# Mutations in a minibinder against a Planctomycetota cyclic nucleotide-binding domain-containing protein

The site on this cyclic nucleotide-binding domain-containing protein posed a problem of mixed chemistry. Its strands presented aromatic and aliphatic side chains, while acidic and basic groups lay among them and on the adjoining loops and short helix. A binder had to cover the nonpolar surface while accommodating charges of both signs.

Target sequence: MKVELVRAELQRLLRQSPFRTFIITLKGGERAIIEHPENVAWDPRPGSSSDFYVLTGSLRLFSTFADVSSVAILSGGGDVPGEAIAE

The starting 91-residue minibinder, which met the site with helices 1 and 3: SSPLRRAFFRLEQALERFVEARRAERNGAPGGEERYREARRELERLIREAEELLEEVEEEGELSEEEREDFERLATFVEIVRGQIEFLAQQ

Predicted structure:
């Protein structure tokens, strides 16, 4: 995804009400499950850094929008946990 | 370990407590609002300490590559955490 699209989508999802759980998937395959807006630290100001920090459960992830491959609300959209487990 | 790395870890730990306190406040836990204010004040204190450290290091001049990486990582993290405080205050 282009960085600007990732930024816009993250802003939309983090401000949503009611909050819906979403998943950030990185290009290396790591997934961060975001259940609350405070789980992602980011600077909302225009022209700010493209970096973000995730704090959820045991996950501590410092990353950048350029490394994001997808952002998805639905767990069924290409993030089904195991194609070996038919659900 | 370096003062830059120690400042990063202290700030990261404070951010974790802030996130936990924000969740408790949202869920109506007894004392959650006070815990959130305390966690926010501590986070803001550590942000200021990190900024002072960054200024001191910058004034010293030449940094090794490792020190430069640690400097930039801390500086970026401070900006992110400031942004988070602002974002959550608007919720």
């Amino acid at each position: 995804m282009k960085v600007e699209l990732v930024r816009a989508e993250l802003q939309r999802l983090l401000r949503q009400s009611p909050f819906r759980t979403f998943i950030i998937t990185l290009k290396g395959g790591e997934r961060a499950i975001i259940e609350h807006p405070e789980n992602v630290a980011w600077d909302p100001r225009p022209g700010s850094s493209s970096d973000f920090y995730v704090l959820t459960g045991s996950l501590r992830l410092f990353s950048t929008f350029a490394d994001v491959s997808s952002v998805a609300i639905l767990s069924g959209g290409g993030d089904v946990p195991g194609e070996a487990i038919a659900e | 370990s370096s003062p830059l790395r120690r400042a990063f870890f202290r700030l990261e730990q404070a951010l974790e407590r802030f996130v936990e306190a924000r969740r408790a406040e949202r869920n109506g836990a007894p004392g959650g609002e006070e815990r959130y204010r305390e966690a926010r004040r501590e986070l803001e204190r550590l942000i200021r300490e990190a900024e002072e450290l960054l200024e001191e290091v910058e004034e010293e001049g030449e940094l090794s590559e490792e020190e430069r990486e640690d400097f930039e990582r801390l500086a970026t993290f401070v900006e992110i955490v400031r942004g988070q405080i602002e974002f959550l205050a608007q919720q």

All structures and binding outcomes were computed rather than measured. Each trial placed mutations in the best binder so far, termed the template.

## Helix 3 and the target's central surface

Trial 1 changed glutamate 79 to alanine and isoleucine 80 to arginine, and predicted binding was greatly reduced. The binder's Ile80 had packed against the target's Ala41, Asp51, Phe52 and Phe62, while Glu79 had paired with target Arg45. No reliable complex emerged. A long, charged residue may have fitted poorly in the isoleucine's place, although the two mutations were not separated.

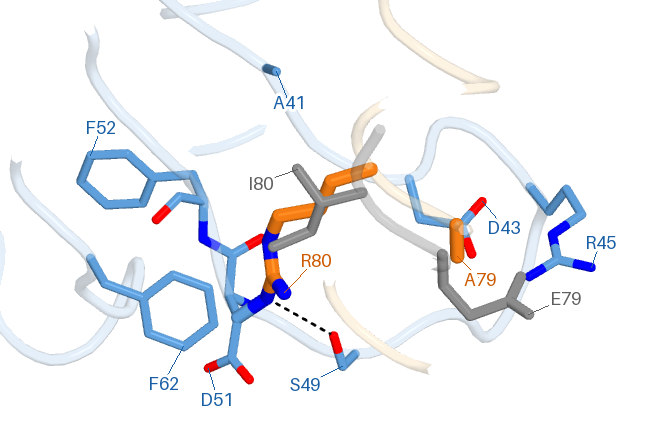
Isoleucine 80 to arginine and glutamate 79 to alanine near target Ala41, Arg45, Asp51 and Phe62, with old side chains gray, new ones orange and target residues blue. Here and below, any dashes link polar atoms that lie close in one sampled model; the text counts only contacts that most of the models share.

In trial 2, the binder carrying glutamate 65 to proline and glutamine 84 to asparagine compared unfavorably with the template in the calculations. Position 65 made no stable contact in either form. Gln84 had hydrogen-bonded to the target backbone at Glu38 and Val40. The shorter asparagine lost those bonds, though it stayed against target Ala41 and gained a backbone-to-backbone bond with Trp42. The binder's Glu79 also lost its salt bridge.

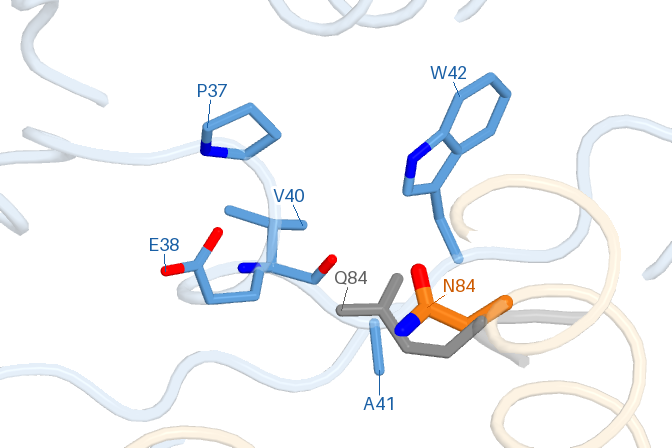
Glutamine 84 to asparagine beside target Glu38, Val40, Ala41 and Trp42.

Trial 3, glutamate 79 to tryptophan with isoleucine 80 to tyrosine, shifted predicted binding sharply downward. The complex could not be modelled with confidence. Two bulky rings may have overfilled the region where the isoleucine had lain.

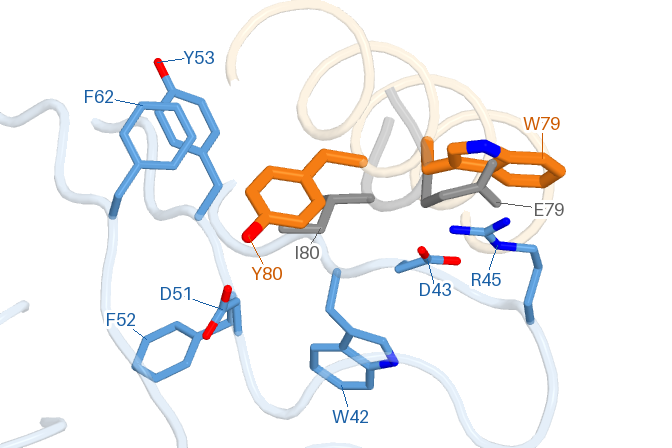
Isoleucine 80 to tyrosine and glutamate 79 to tryptophan near target Asp43, Arg45, Phe52 and Phe62.

## The strand face and the adjoining loop

With glutamate 16 to glutamine and phenylalanine 77 to leucine in trial 4, predicted affinity sank below the template's. The binder's Glu16 had lain against target Leu55 and formed a salt bridge with Arg60; neutral glutamine only grazed them. Phe77 had covered target Tyr53 and Phe62, whereas leucine just reached Tyr53. Either loss could have mattered, and a new bridge from binder Glu12 to Arg60 evidently did not compensate.

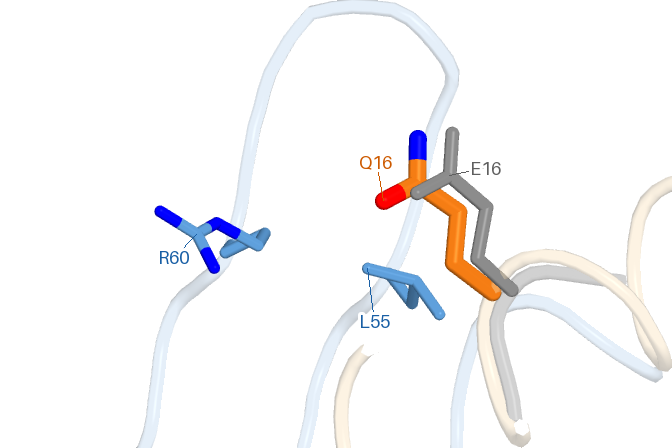
Glutamate 16 to glutamine beside target Leu55 and Arg60.

After glycine 83 to aspartate in trial 5, computed binding was severely reduced. The glycine had lightly brushed the target's loop at Trp42, Asp43 and Pro44, and the variant had no dependable docked structure. The added carboxylate probably crowded this loop, was repelled by Asp43, or both.

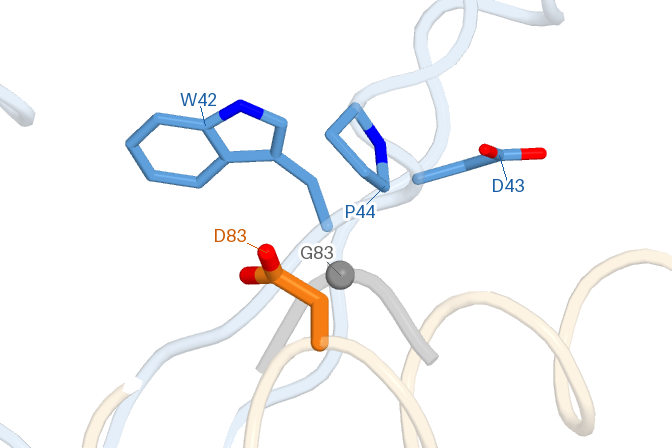
Glycine 83 to aspartate beside target Trp42, Asp43 and Pro44.

In trial 6, a binder with glutamate 12 to lysine and leucine 88 to alanine was modelled to bind far less well than the template. Glu12 had packed against and hydrogen-bonded to target Tyr53, and Leu88 had rested on target Glu38. The variant's placement was uncertain. A positive charge near target Arg60 was a plausible cause, but the smaller residue at 88 may have contributed.

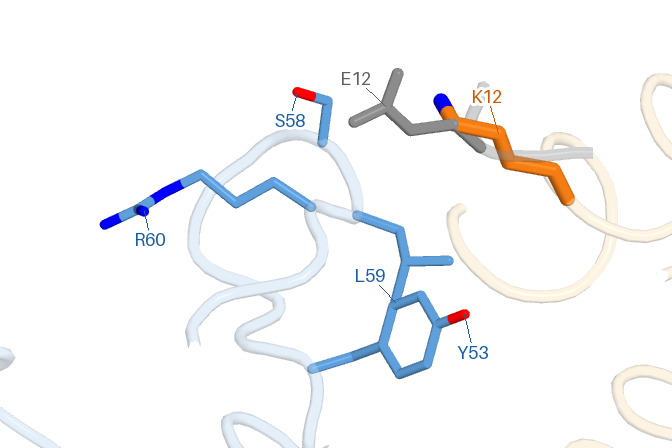
Glutamate 12 to lysine near target Tyr53 and Arg60.

## Around the target's acidic residues

Threonine 76 to arginine and isoleucine 80 to threonine, in trial 7, left predicted binding about where it was. Arg76 kept the old packing on target Asp51 and Phe62 and added a salt bridge to Asp51. Thr80, branched like isoleucine but smaller and more polar, retained only target Ala41 and Phe52. The gain and loss may have cancelled.

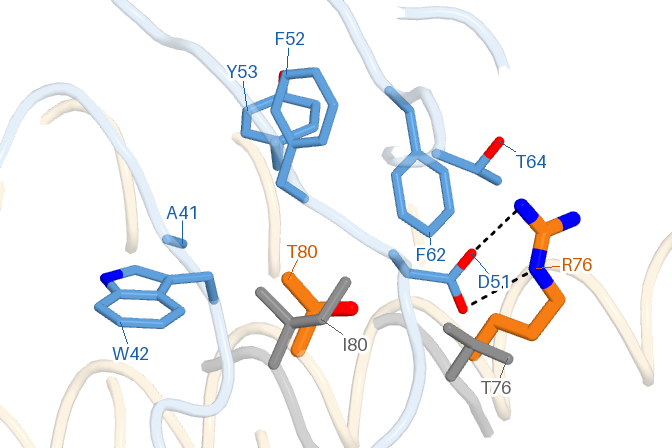
Isoleucine 80 to threonine and threonine 76 to arginine near target Ala41, Asp51, Phe52 and Phe62.

Trial 8 changed isoleucine 80 to tyrosine alone, and expected affinity fell far below the template's. Again no credible complex was obtained, so this mutation was sufficient to account for trial 3. With threonine tolerated and both arginine and tyrosine occurring in heavily penalized variants, the space at position 80 appeared limited.

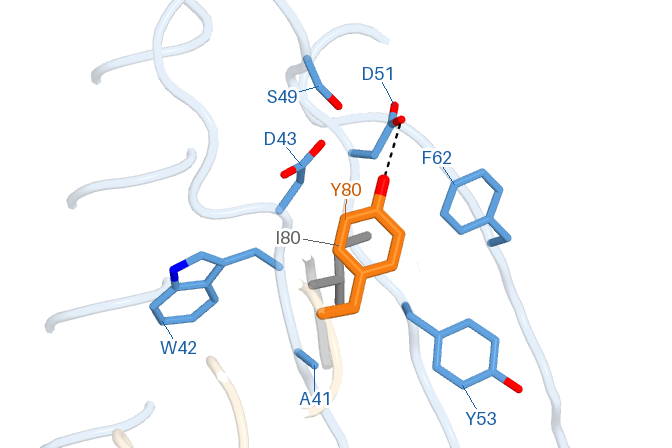
Isoleucine 80 to tyrosine among target Ala41, Asp51, Tyr53 and Phe62.

In trial 9, predicted binding was reduced after arginine 26 to glutamate and glutamine 84 to asparagine. The binder's Arg26 had formed a salt bridge with target Glu38, and glutamate put a like charge there instead. Binder Arg23 came to rest on target His36. Asn84 rearranged its contacts as in trial 2, and the Glu79 bridge again disappeared. The recurrence suggested that glutamine's reach mattered, though neither trial isolated it.

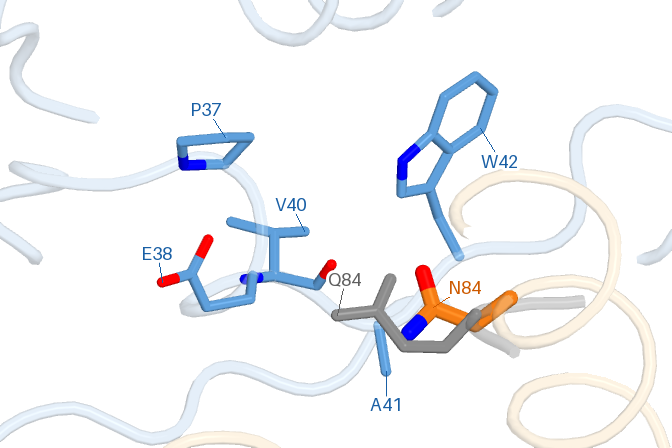
Glutamine 84 to asparagine near target Pro37, Glu38, Val40 and Trp42.

In trial 10, the binder carrying glutamate 79 to leucine and arginine 82 to lysine compared favorably with the template computationally, and replaced it. Glu79 had bridged to target Arg45 but also sat close to the negative Asp43. Leucine packed against both, suggesting that relief of repulsion outweighed the lost bridge. Position 82 had no persistent contact before or after, and its share was unknown. Binder Glu12 also gained packing on target Arg60.

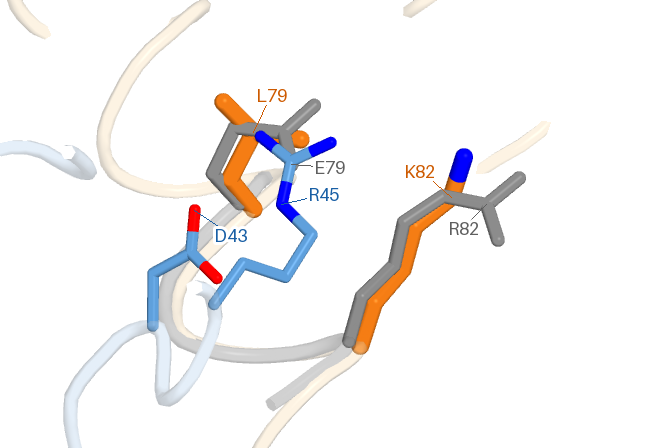
Glutamate 79 to leucine and arginine 82 to lysine, with target Asp43 and Arg45.

## Helix 1 and the neighborhood of target Phe62

Phenylalanine 8 to tryptophan and arginine 26 to histidine, placed in the new template in trial 11, left computed binding essentially unchanged. Tryptophan lay on target Phe62 as phenylalanine had. His26 gave up the arginine's hydrogen bond to target His36 and salt bridge to Glu38, so these appeared dispensable unless the larger ring offset their loss. The template was kept.

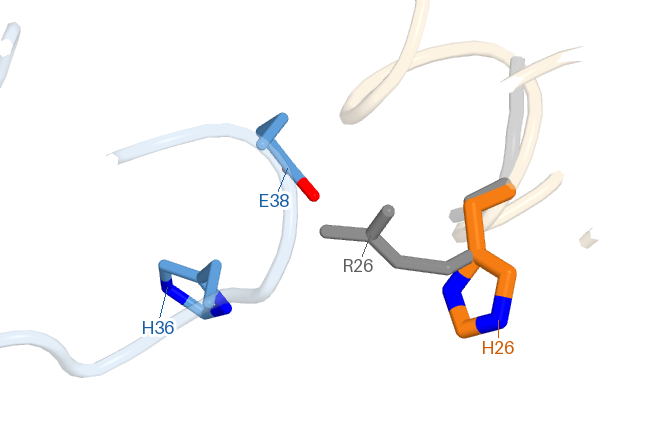
Arginine 26 to histidine near target His36 and Glu38.

In trial 12, the predicted affinity of the glutamate 16 to aspartate, arginine 73 to threonine variant dropped below the template's. Asp16 preserved both the packing on target Leu55 and the bridge to Arg60. Thr73 lost the arginine's contact with target Phe62, making it the likelier cause. Arginine's long chain and flat guanidinium group can lie against an aromatic ring that threonine may be too short to reach.

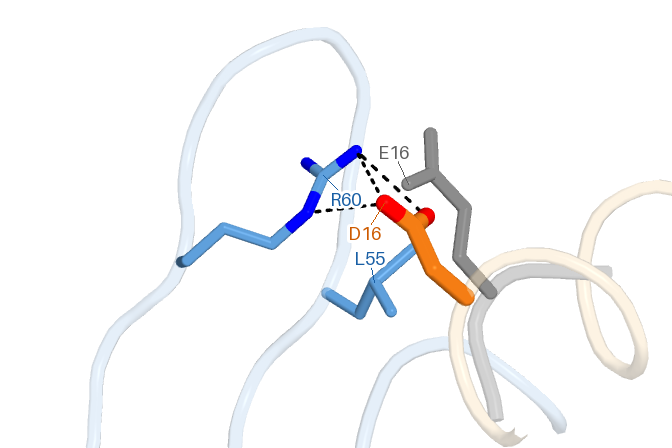
Glutamate 16 to aspartate beside target Leu55 and Arg60.

Modelled binding improved after glutamine 13 to aspartate in trial 13, and this variant became the template. The glutamine had made no lasting contact, whereas aspartate formed a salt bridge with target Arg60. Binder Glu12 gained one too, so that, with Glu16, three carboxylates lay around the same arginine. This charge complementarity probably outweighed the loss of the hydrogen bond from binder Arg26 to target His36.

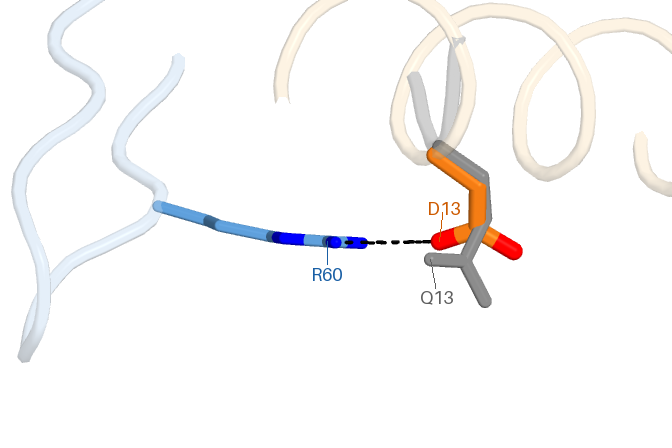
Glutamine 13 to aspartate beside target Arg60.

In trial 14, the binder with phenylalanine 8 to tryptophan and arginine 73 to methionine was predicted to bind less well than the template. Trp8 again packed on target Phe62, but Met73 did not, and binder Arg23 lost a bridge to target Glu38. Because Trp8 had been tolerated in trial 11, the result pointed to position 73, where a long nonpolar chain apparently could not substitute for arginine.

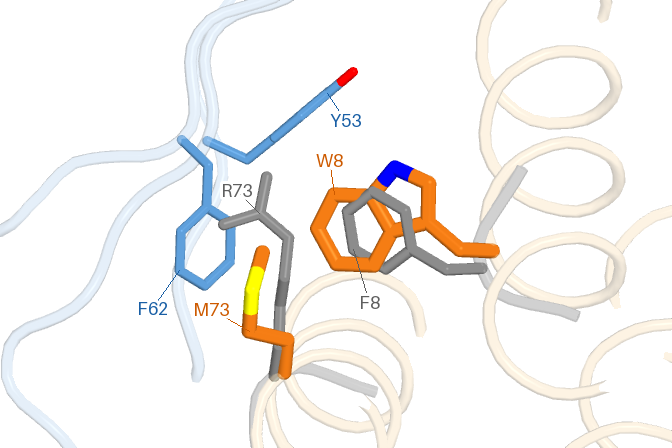
Phenylalanine 8 to tryptophan and arginine 73 to methionine near target Tyr53 and Phe62.

## The surroundings of target Asp51 and Tyr53

Threonine 76 to serine and leucine 79 to glycine shifted predicted binding favorably in trial 15, and both were carried forward. Serine exchanged the threonine's packing on target Asp51 and Phe62 for hydrogen bonds to Ser49 and Asp51. Gly79 only skimmed target Asp43 and Arg45, and binder Ile80 traded contact with Phe62 for Tyr53. The smaller residues may have let helix 3 settle differently, but neither was tested alone.

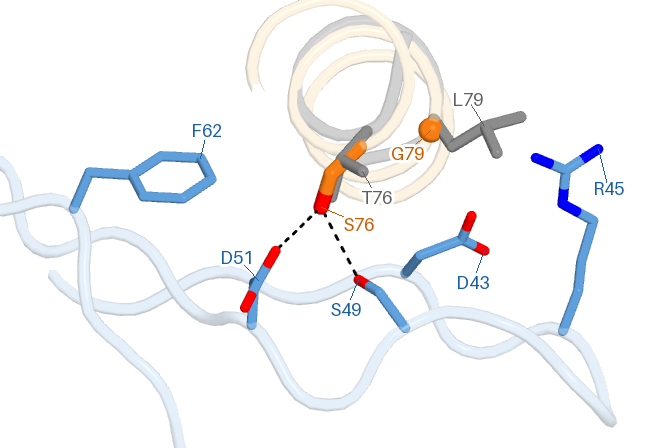
Threonine 76 to serine and leucine 79 to glycine near target Asp43, Arg45, Ser49 and Asp51.

With leucine 15 to glutamate and phenylalanine 87 to methionine in trial 16, computed affinity fell below the template's. The binder's Leu15 had packed on target Tyr53 and Leu55. Glutamate kept only Tyr53, adding a hydrogen bond, while binder Glu12 lost its hold on that tyrosine and Asp13 its bridge to Arg60. Met87 retained the contact with target Pro37. Although binder Val19, Arg22 and Arg26 gained contacts, a charge on this nonpolar patch probably disturbed the neighboring acidic cluster.

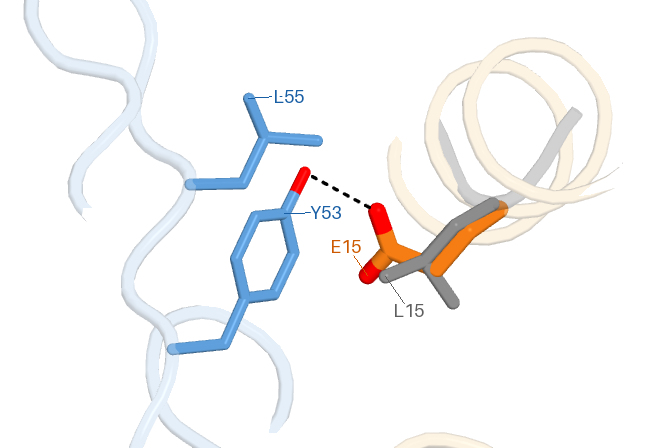
Leucine 15 to glutamate beside target Tyr53 and Leu55.

## The resulting interface

The best design came from trial 15 and differed from the start by Asp13, Ser76, Gly79 and Lys82. Its complex was modelled confidently, and its predicted binding was far better than the starting binder's.

Final sequence: SSPLRRAFFRLEDALERFVEARRAERNGAPGGEERYREARRELERLIREAEELLEEVEEEGELSEEEREDFERLASFVGIVKGQIEFLAQQ

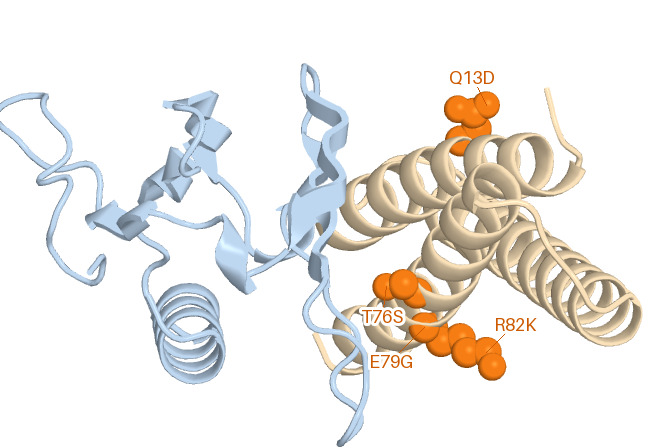
The final complex, with the target pale blue, the binder pale orange and the side chains that differ from the start as orange spheres.

On helix 1, the predictions favored acidic residues at binder positions 12, 13 and 16 around target Arg60, leucine at 15 on Tyr53 and Leu55, and an aromatic ring at 8 on Phe62. On helix 3, they favored Arg73 and Phe77 against the target's aromatic strand face, a compact branched residue at 80, and glutamine at 84 to reach the target backbone at Glu38. Serine at 76 with an uncharged residue at 79, best of all glycine in that pairing, suited the polar edge.

The clearest things to avoid were tyrosine at binder position 80 and aspartate in place of Gly83. Paired mutations also argued, less directly, against arginine at 80, lysine at 12, glutamate at 15 or 26, asparagine at 84 and the loss of Arg73.